The target is a SWIM-domain zinc finger protein from Pyrobaculum, possibly a single domain of it: MPRNRRIGYTTGKNRRPNGDPLRIALDRLRRDFPGKSRSWVKRALFRLPHVREVREGLYVVEGVRELGDWKPLYQVWWSAREGRWECTCYYSTFGWRRRRGICTHVASVLLYRRFKRAVEAVENRPVYFASAEVECVDVKVRGALEHRVVPLEQSDTILDCGKRRRFAVYVVSAEPEVEILCDNAPVKLQGVKVSYKVAKALLQDAQRGDAP

The starting design is a 74-residue minibinder: MAAAEEWTKEEVEAFEEYMEYYKEMLGDLKDYVEENDDDGDDDEETQRLLKRAMEFFKRRKEEGKRIKRRRRRR

The two are predicted to dock like this:
């Protein structure tokens, strides 16, 4: 039964170019624990929405009754002394549970950490944001990660097609120097280094018409 | 305890960022479930688990709205 194509390509059309952070985290979990069953992975996956970082290094996983949890809350932390992840569920009556491996509460925390890291890597990626106003018949942007070309509010109708019009151009680029083409004439801009998250917010503000 | 419930601007921003992580995670989770739904034999359990996750997210979102209202009234 084919299964690989839907995961990777369903989200890539108008989404992040890096793929899905959850898929990245799941692939890593499966790679780190190849002997764990599909059921174990599924249990960790559905605990993930209930994970919360309380402070650096300390996690809380709210109990999920559908997954057999009878306590309302579990704590998960890294024990430097023991060299492993610990969970309050390991404090059952038998200390041997601490040595058997990894519960799905811990696994969900590992998923959370990898998921957060994947999202942060995408959103913290340094990019360059540039903007300009130009008066052109035709505006082209090459080599940008994302761009927007916004007619200024003084442009009244589509019947101005073929006339020189004023545009606000916004560009997100991987390179500090950004080039746009105004009627095939290059206009070079210097981008301001920002995070990808900030650049996307600036593009969204431009689309709302809040820019001059 | 009431004083501990008032959040700074930085704490509100951190909470909103956290909620964006969860929103993205739940979207990906929903897509994953739909793409693997042809397994068949535990579809009802999977849907219950997804529903519980969505309810948890909604509860956290409502908590954030209440905290923002308190901060605004200062």
């Amino acid at each position: 039964m084919p299964r690989n194509r839907r995961i990777g390509y369903t989200t890539g059309k108008n989404r992040r170019p890096n793929g899905d952070p959850l898929r990245i985290a799941l692939d890593r979990l499966r790679r780190d624990f190849p002997g764990k069953s599909r059921s174990w992975v599924k249990r960790a996956l559905f605990r993930l929405p209930h994970v919360r970082e309380v402070r650096e290094g300390l996690y809380v996983v709210e109990g999920v009754r559908e997954l057999g949890d009878w306590k309302p809350l579990y704590q998960v932390w890294w024990s430097a002394r023991e060299g492993r992840w610990e969970c309050t569920c390991y404090y059952s009556t038998f200390g041997w549970r601490r040595r058997r491996g990894i519960c799905t509460h811990v696994a969900s925390v590992l998923l959370y950490r990898r998921f957060k890291r994947a999202v942060e890597a995408v959103e913290n990626r340094p990019v360059y944001f540039a903007s300009a106003e130009v008066e052109c018949v035709d505006v082209k942007v090459r080599g940008a990660l994302e761009h927007r070309v916004v007619p200024l509010e003084q442009s009244d109708t589509i019947l101005d097609c073929g006339k020189r019009r004023r545009f606000a151009v916004y560009v997100v680029s991987a390179e500090p120097e950004v080039e746009i083409l105004c009627d095939n004439a290059p206009v070079k801009l210097q981008g301001v280094k920002v995070s990808y998250k900030v650049a996307k917010a600036l593009l969204q503000d431009a689309q709302r018409g809040d820019a001059p | 305890m009431a004083a501990a419930e008032e959040w700074t601007k930085e704490e509100v921003e951190a909470f909103e960022e956290y909620m964006e992580y969860y929103k993205e995670m739940l979207g990906d989770l929903k897509d994953y479930v739909e793409e693997n739904d042809d397994d068949g034999d535990d579809d009802e359990e999977t849907q219950r688990l997804l529903k519980r996750a969505m309810e948890f997210f909604k509860r956290r979102k409502e908590e954030g709205k209440r905290i923002k209202r308190r901060r605004r009234r200062r």

The site is a largely helical surface with a nonpolar centre and a charged rim. Binder helix 1 lays Tyr21, Met25, Leu29 and Tyr32 along a stretch that includes target Val119, Phe115, Leu48, Pro49, Leu45 and Leu22. Binder helix 2 covers target Phe46 and Pro49 with Thr46, Leu49, Ala53 and Phe56, and forms salt bridges to target Glu62 and Glu66. All structures and binding changes come from a model's assessment of each variant's interface, not from measurement.

Round 1 introduces A53L into the starting design and is predicted to weaken binding. Binder Ala53, in helix 2, rests against target Pro49, whereas the leucine variant cannot be placed reliably on the target. The helix probably approaches the proline ring too closely to accommodate a branched side chain. The starting design remains the parent, the design on which the next mutation is made.

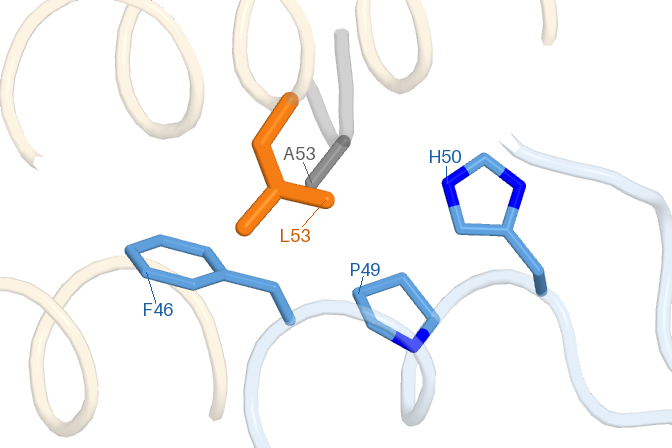
A53L is shown with target Phe46, Pro49 and His50, with the old side chain in gray, the new one in orange and target residues in blue. Each close-up shows one of several predicted models, with close polar atoms joined by dashes; the discussion ignores those that don't recur across predictions.

In round 2, L26F underperforms the parent in silico. Binder Leu26, in helix 1, has no persistent target contact, and the variant yields no dependable binding geometry. Lost contacts therefore do not explain the result, although an aromatic ring might disturb the binder's own packing.

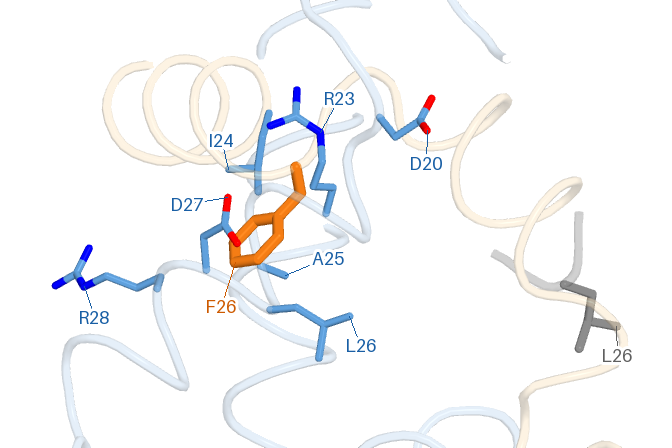
L26F is overlaid on the parent's pose, near target Asp20, Arg23 and Asp27.

Round 3 tests L29G, and predicted affinity decreases. In the parent, Leu29 reaches from helix 1 into the hydrophobic cluster of target Leu22, Leu45 and Phe46; with glycine, the binder's placement is uncertain. Glycine removes the side chain that covers this patch and also favors helices poorly, and either effect could contribute. Leucine stays.

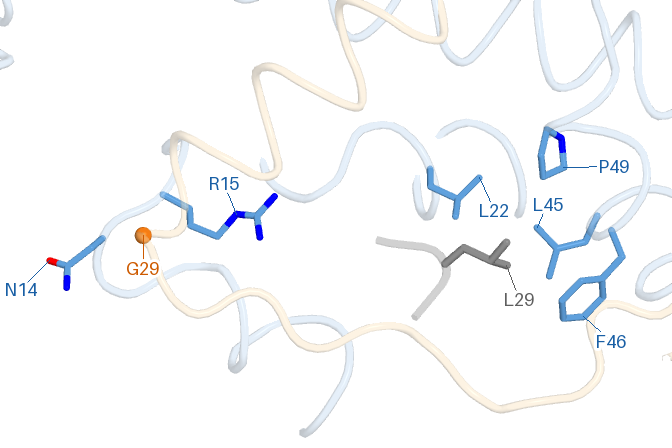
L29G is overlaid on the parent's pose, with target Leu22, Leu45, Phe46 and Pro49.

The round 4 mutation, E24L, is predicted to strengthen binding. Binder Glu24, in helix 1, forms a salt bridge with target Arg16 and lies against target Phe115, while the leucine contacts target Val119 instead. Covering nonpolar surface seems to be worth more here than an ion pair, which must compete with water. E24L is carried forward.

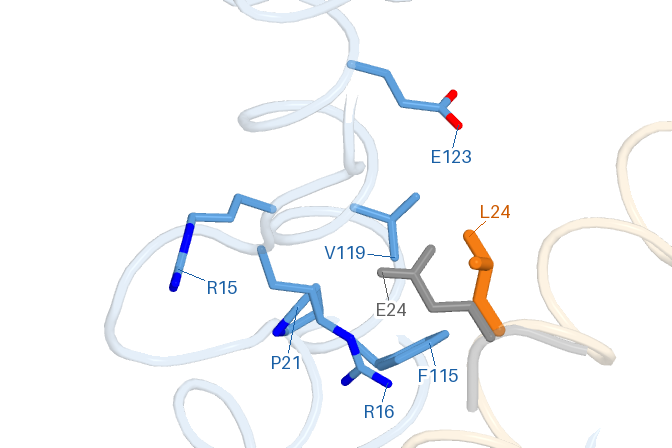
E24L is shown with target Arg16, Phe115 and Val119.

In round 5, M25I leaves predicted affinity about the same. Isoleucine preserves the contacts that this helix 1 methionine makes with target Leu48, Pro49 and Phe115, and adds target Tyr112. Binder Leu24 also gains contact with target Phe115. The patch appears to accept either hydrophobic shape, and the added contacts bring no clear advantage. The parent keeps Met25.

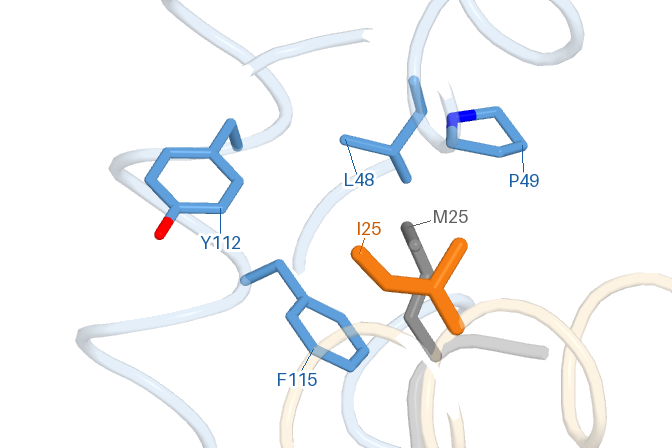
M25I is shown among target Leu48, Pro49, Tyr112 and Phe115.

Round 6 makes E6D, which performs on a par with the parent in silico. Neither residue maintains a target contact from this loop near the binder's N terminus. Shortening a side chain away from the interface while conserving its charge would be expected to matter little. The mutation is not kept.

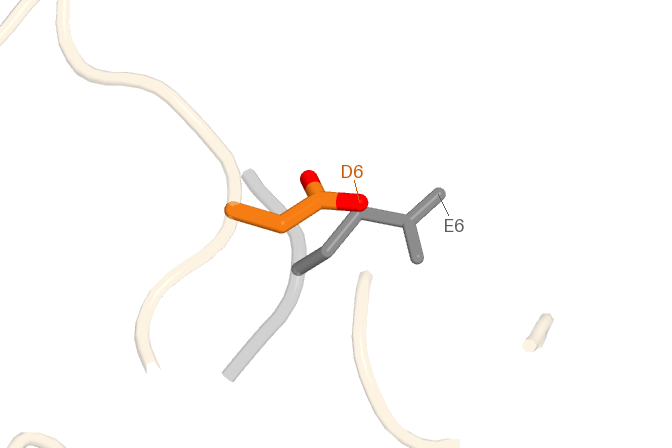
E6D is shown with no target residue close enough to draw.

With N36Y in round 7, predicted affinity decreases sharply. Binder Asn36 sits in the loop after helix 1 without consistently touching the target, and the tyrosine variant has no well-defined docked position. The contacts offer no explanation. Asparagine readily adopts turn conformations that suit tyrosine less well, so the loop's shape may be affected. The parent is unchanged.

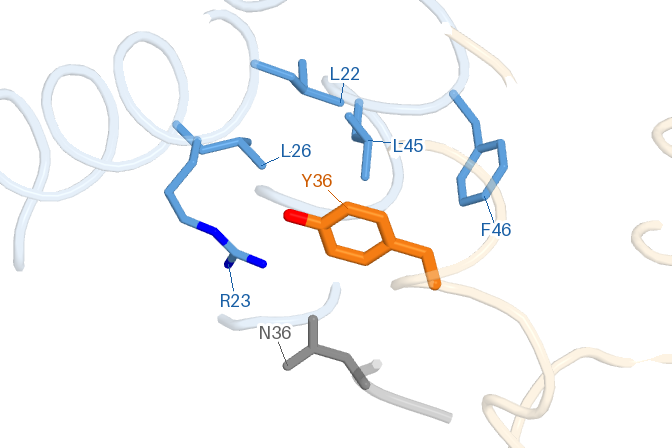
N36Y is overlaid on the parent's pose, near target Leu22, Arg23, Leu26 and Leu45.

In round 8, D42N outperforms the parent in silico. Binder Asp42, in the loop before helix 2, only grazes target Lys42, and the asparagine makes no lasting target contact. No new interaction accounts for the gain; removing a charge may ease repulsion within this acidic loop. D42N joins E24L in the parent.

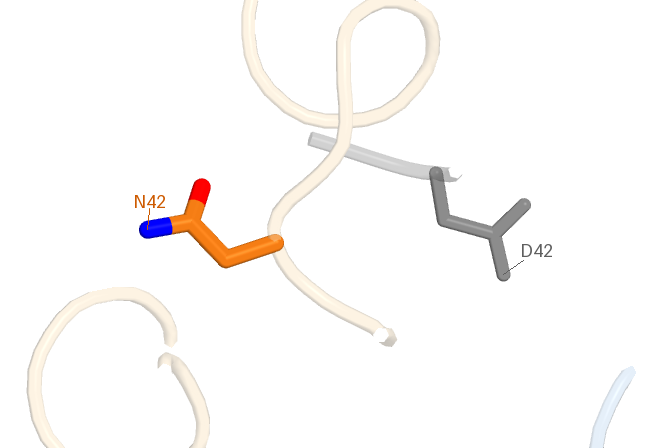
D42N is shown with the earlier binder overlaid on the new pose and no target residue close enough to draw.

Round 9 tests D39E, with little change in predicted binding. Binder Asp39 has no regular partner on the target, whereas the longer glutamate reaches from the loop to form a salt bridge with target Arg38. The cost of desolvating and ordering these flexible side chains may cancel their attraction. Asp39 is retained.

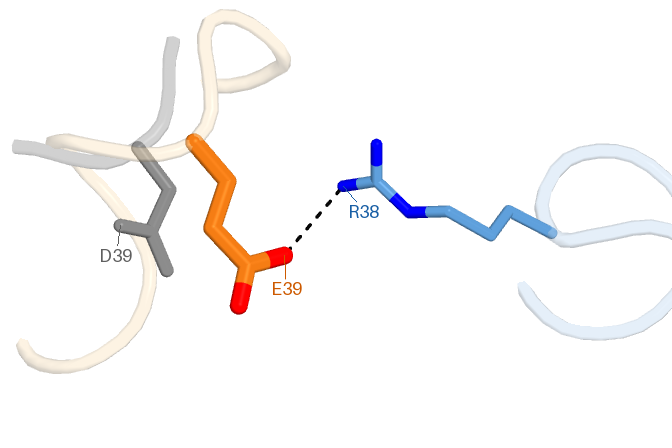
D39E is shown beside target Arg38.

In round 10, E35Q roughly matches the parent in silico. Binder Glu35, at the end of helix 1, pairs with target Arg23; glutamine gives up that salt bridge and merely brushes target Arg16. This peripheral ion pair apparently contributes little. The mutation is not adopted.

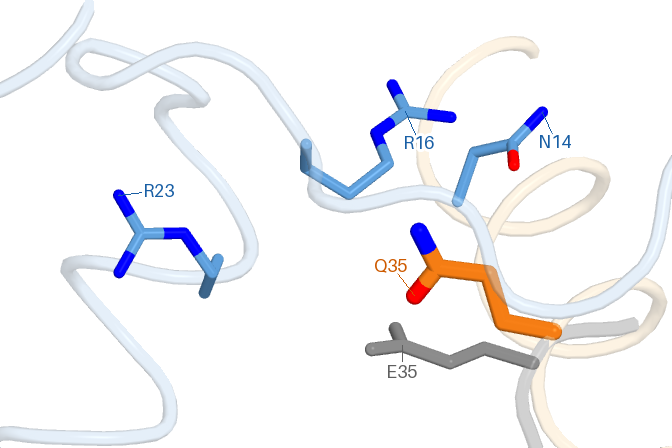
E35Q is shown with target Asn14, Arg16 and Arg23.

The round 11 mutation, T46W, is predicted to weaken binding greatly. Binder Thr46, early in helix 2, hydrogen-bonds to target Lys42 and sits against target Phe46. No trustworthy complex emerges with tryptophan. The indole probably cannot fit where a small side chain supplies both a hydroxyl and a nonpolar contact, and threonine stays.

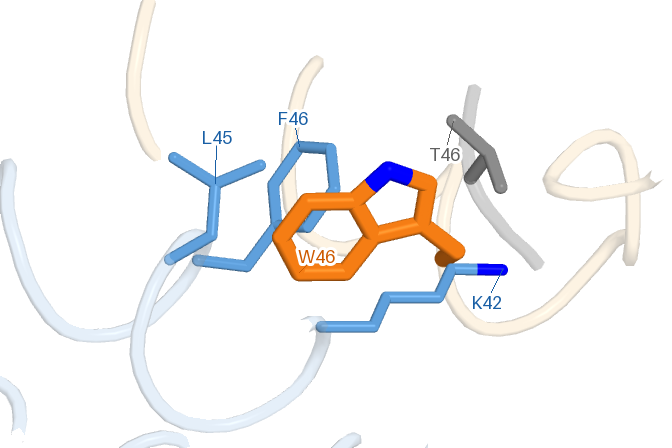
T46W is overlaid on the parent's pose, with target Lys42, Leu45 and Phe46.

Round 12 introduces Y22M, and predicted affinity increases. Binder Tyr22, in helix 1, touches target Pro49 and hydrogen-bonds to its backbone. Methionine loses the hydrogen bond but keeps the packing, and binder Leu26 now reaches the same proline. A slimmer, more flexible side chain plausibly lets the helix settle around the ring. The parent becomes Y22M/E24L/D42N.

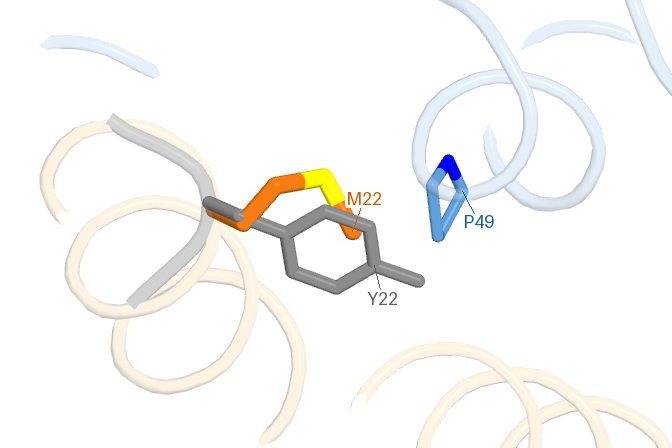
Y22M is shown beside target Pro49.

In round 13, L49F underperforms in silico. In the parent, Leu49 of helix 2 contacts target Phe46, Glu66 and Leu67, while phenylalanine shifts to target Leu45, Phe46 and Pro49. Binder Leu29 and Thr46 lose target Phe46, and binder Leu26 loses target Pro49. Binder Glu45 gains contact with target Phe46 and binder Arg60 pairs with target Glu62, but these do not compensate. The larger ring seems to displace its neighbours from the hydrophobic centre, and it is not kept.

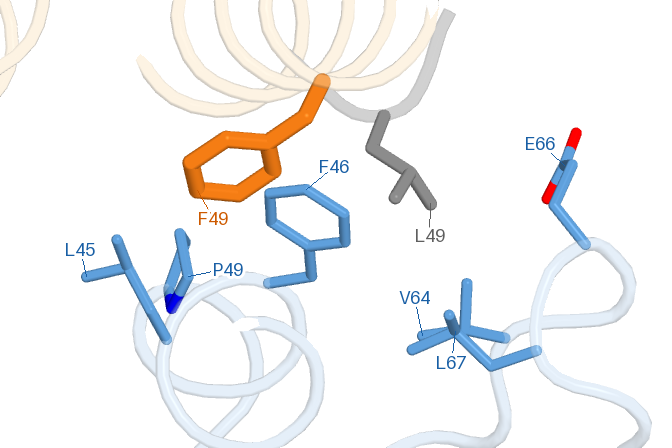
L49F is shown with target Leu45, Phe46, Pro49, Glu66 and Leu67.

Round 14 combines two helix 1 mutations, Y18N/M25I, and is predicted to strengthen binding. Binder Asn18 retains the tyrosine's contact with target Arg52 and adds a hydrogen bond to the backbone of target Val51, in a strand. Binder Ile25 again adds target Tyr112 to the methionine's contacts. Elsewhere, binder Glu17 pairs with target Lys116, binder Leu24 and Asp28 gain target Phe115, and Asp28 no longer packs against target Asp20. The neutral result for M25I on an earlier parent suggests a role for Asn18, but Y18N is not tested alone, so the gain belongs to the pair. Both are carried forward.

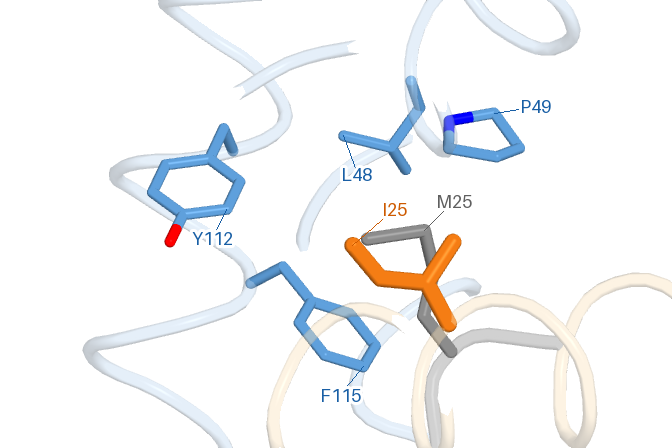
M25I, from Y18N/M25I, is shown among target Leu48, Pro49, Tyr112 and Phe115.

In round 15, D31R/E45Q leaves predicted affinity essentially unchanged. Binder Asp31, in helix 1, has no stable target contact; arginine forms a salt bridge with target Asp20 but also approaches the like-charged target Arg16. In helix 2, glutamine trades the salt bridge between binder Glu45 and target Lys42 for a glancing contact with target Glu66. These effects may offset one another, or each may be small. Neither mutation is retained.

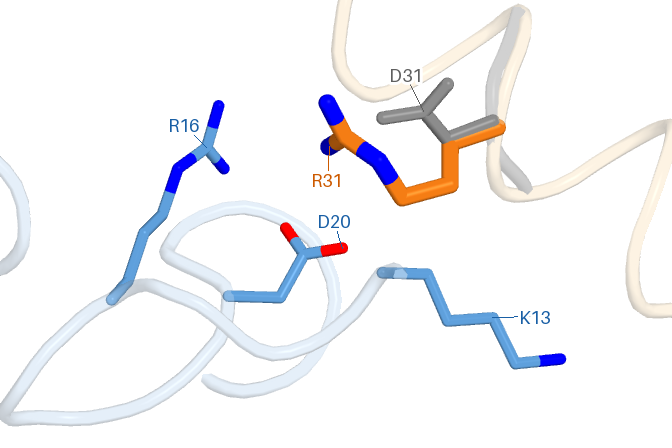
D31R, from D31R/E45Q, is shown with target Lys13, Arg16 and Asp20.

The best design carries Y18N/Y22M/E24L/M25I/D42N and far outperforms the starting design in silico, with a confidently modelled interface: MAAAEEWTKEEVEAFEENMEYMKLILGDLKDYVEENDDDGDNDEETQRLLKRAMEFFKRRKEEGKRIKRRRRRR

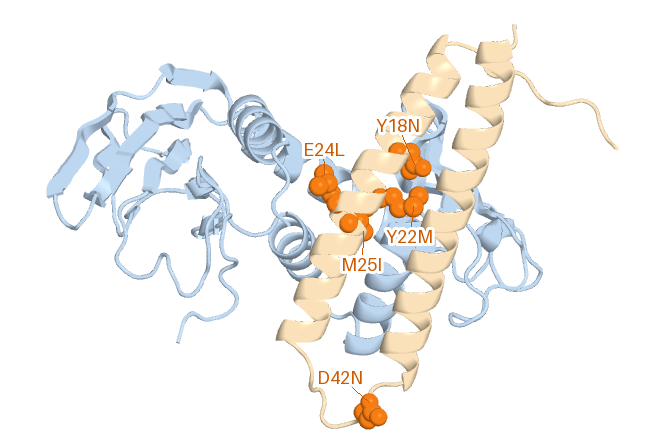
The final complex is shown with the target in pale blue, the binder in pale orange and the side chains that differ from the start as orange spheres.

For this target, the predictions favor a helix 1 face rich in medium-sized hydrophobic side chains. Binder Leu24 covers target Phe115 and Val119, isoleucine or methionine at binder position 25 meets target Leu48, Pro49 and Phe115, and binder Leu29 fills the patch at target Leu22, Leu45 and Phe46. Binder Tyr21 and Tyr32 flank this face, although neither is varied. Methionine is preferred to tyrosine at binder position 22, despite having no steady contact in the final complex, where binder Leu26 lies against target Pro49. Binder Asn18, favored together with Ile25, offers a short polar side chain to the backbone of target Val51. On helix 2, the predictions favor keeping Thr46, Leu49 and the small Ala53 over target Phe46 and Pro49.

The changes to avoid are added bulk at binder positions 26, 46, 49 and 53, loss of the side chain at 29, and tyrosine at loop position 36. Neutral asparagine is favored over aspartate at binder position 42, apparently for indirect reasons. Adding or removing salt bridges at the rim generally does little for predicted affinity, which seems to depend more on closely fitted, uncrowded packing over the target's hydrophobic centre.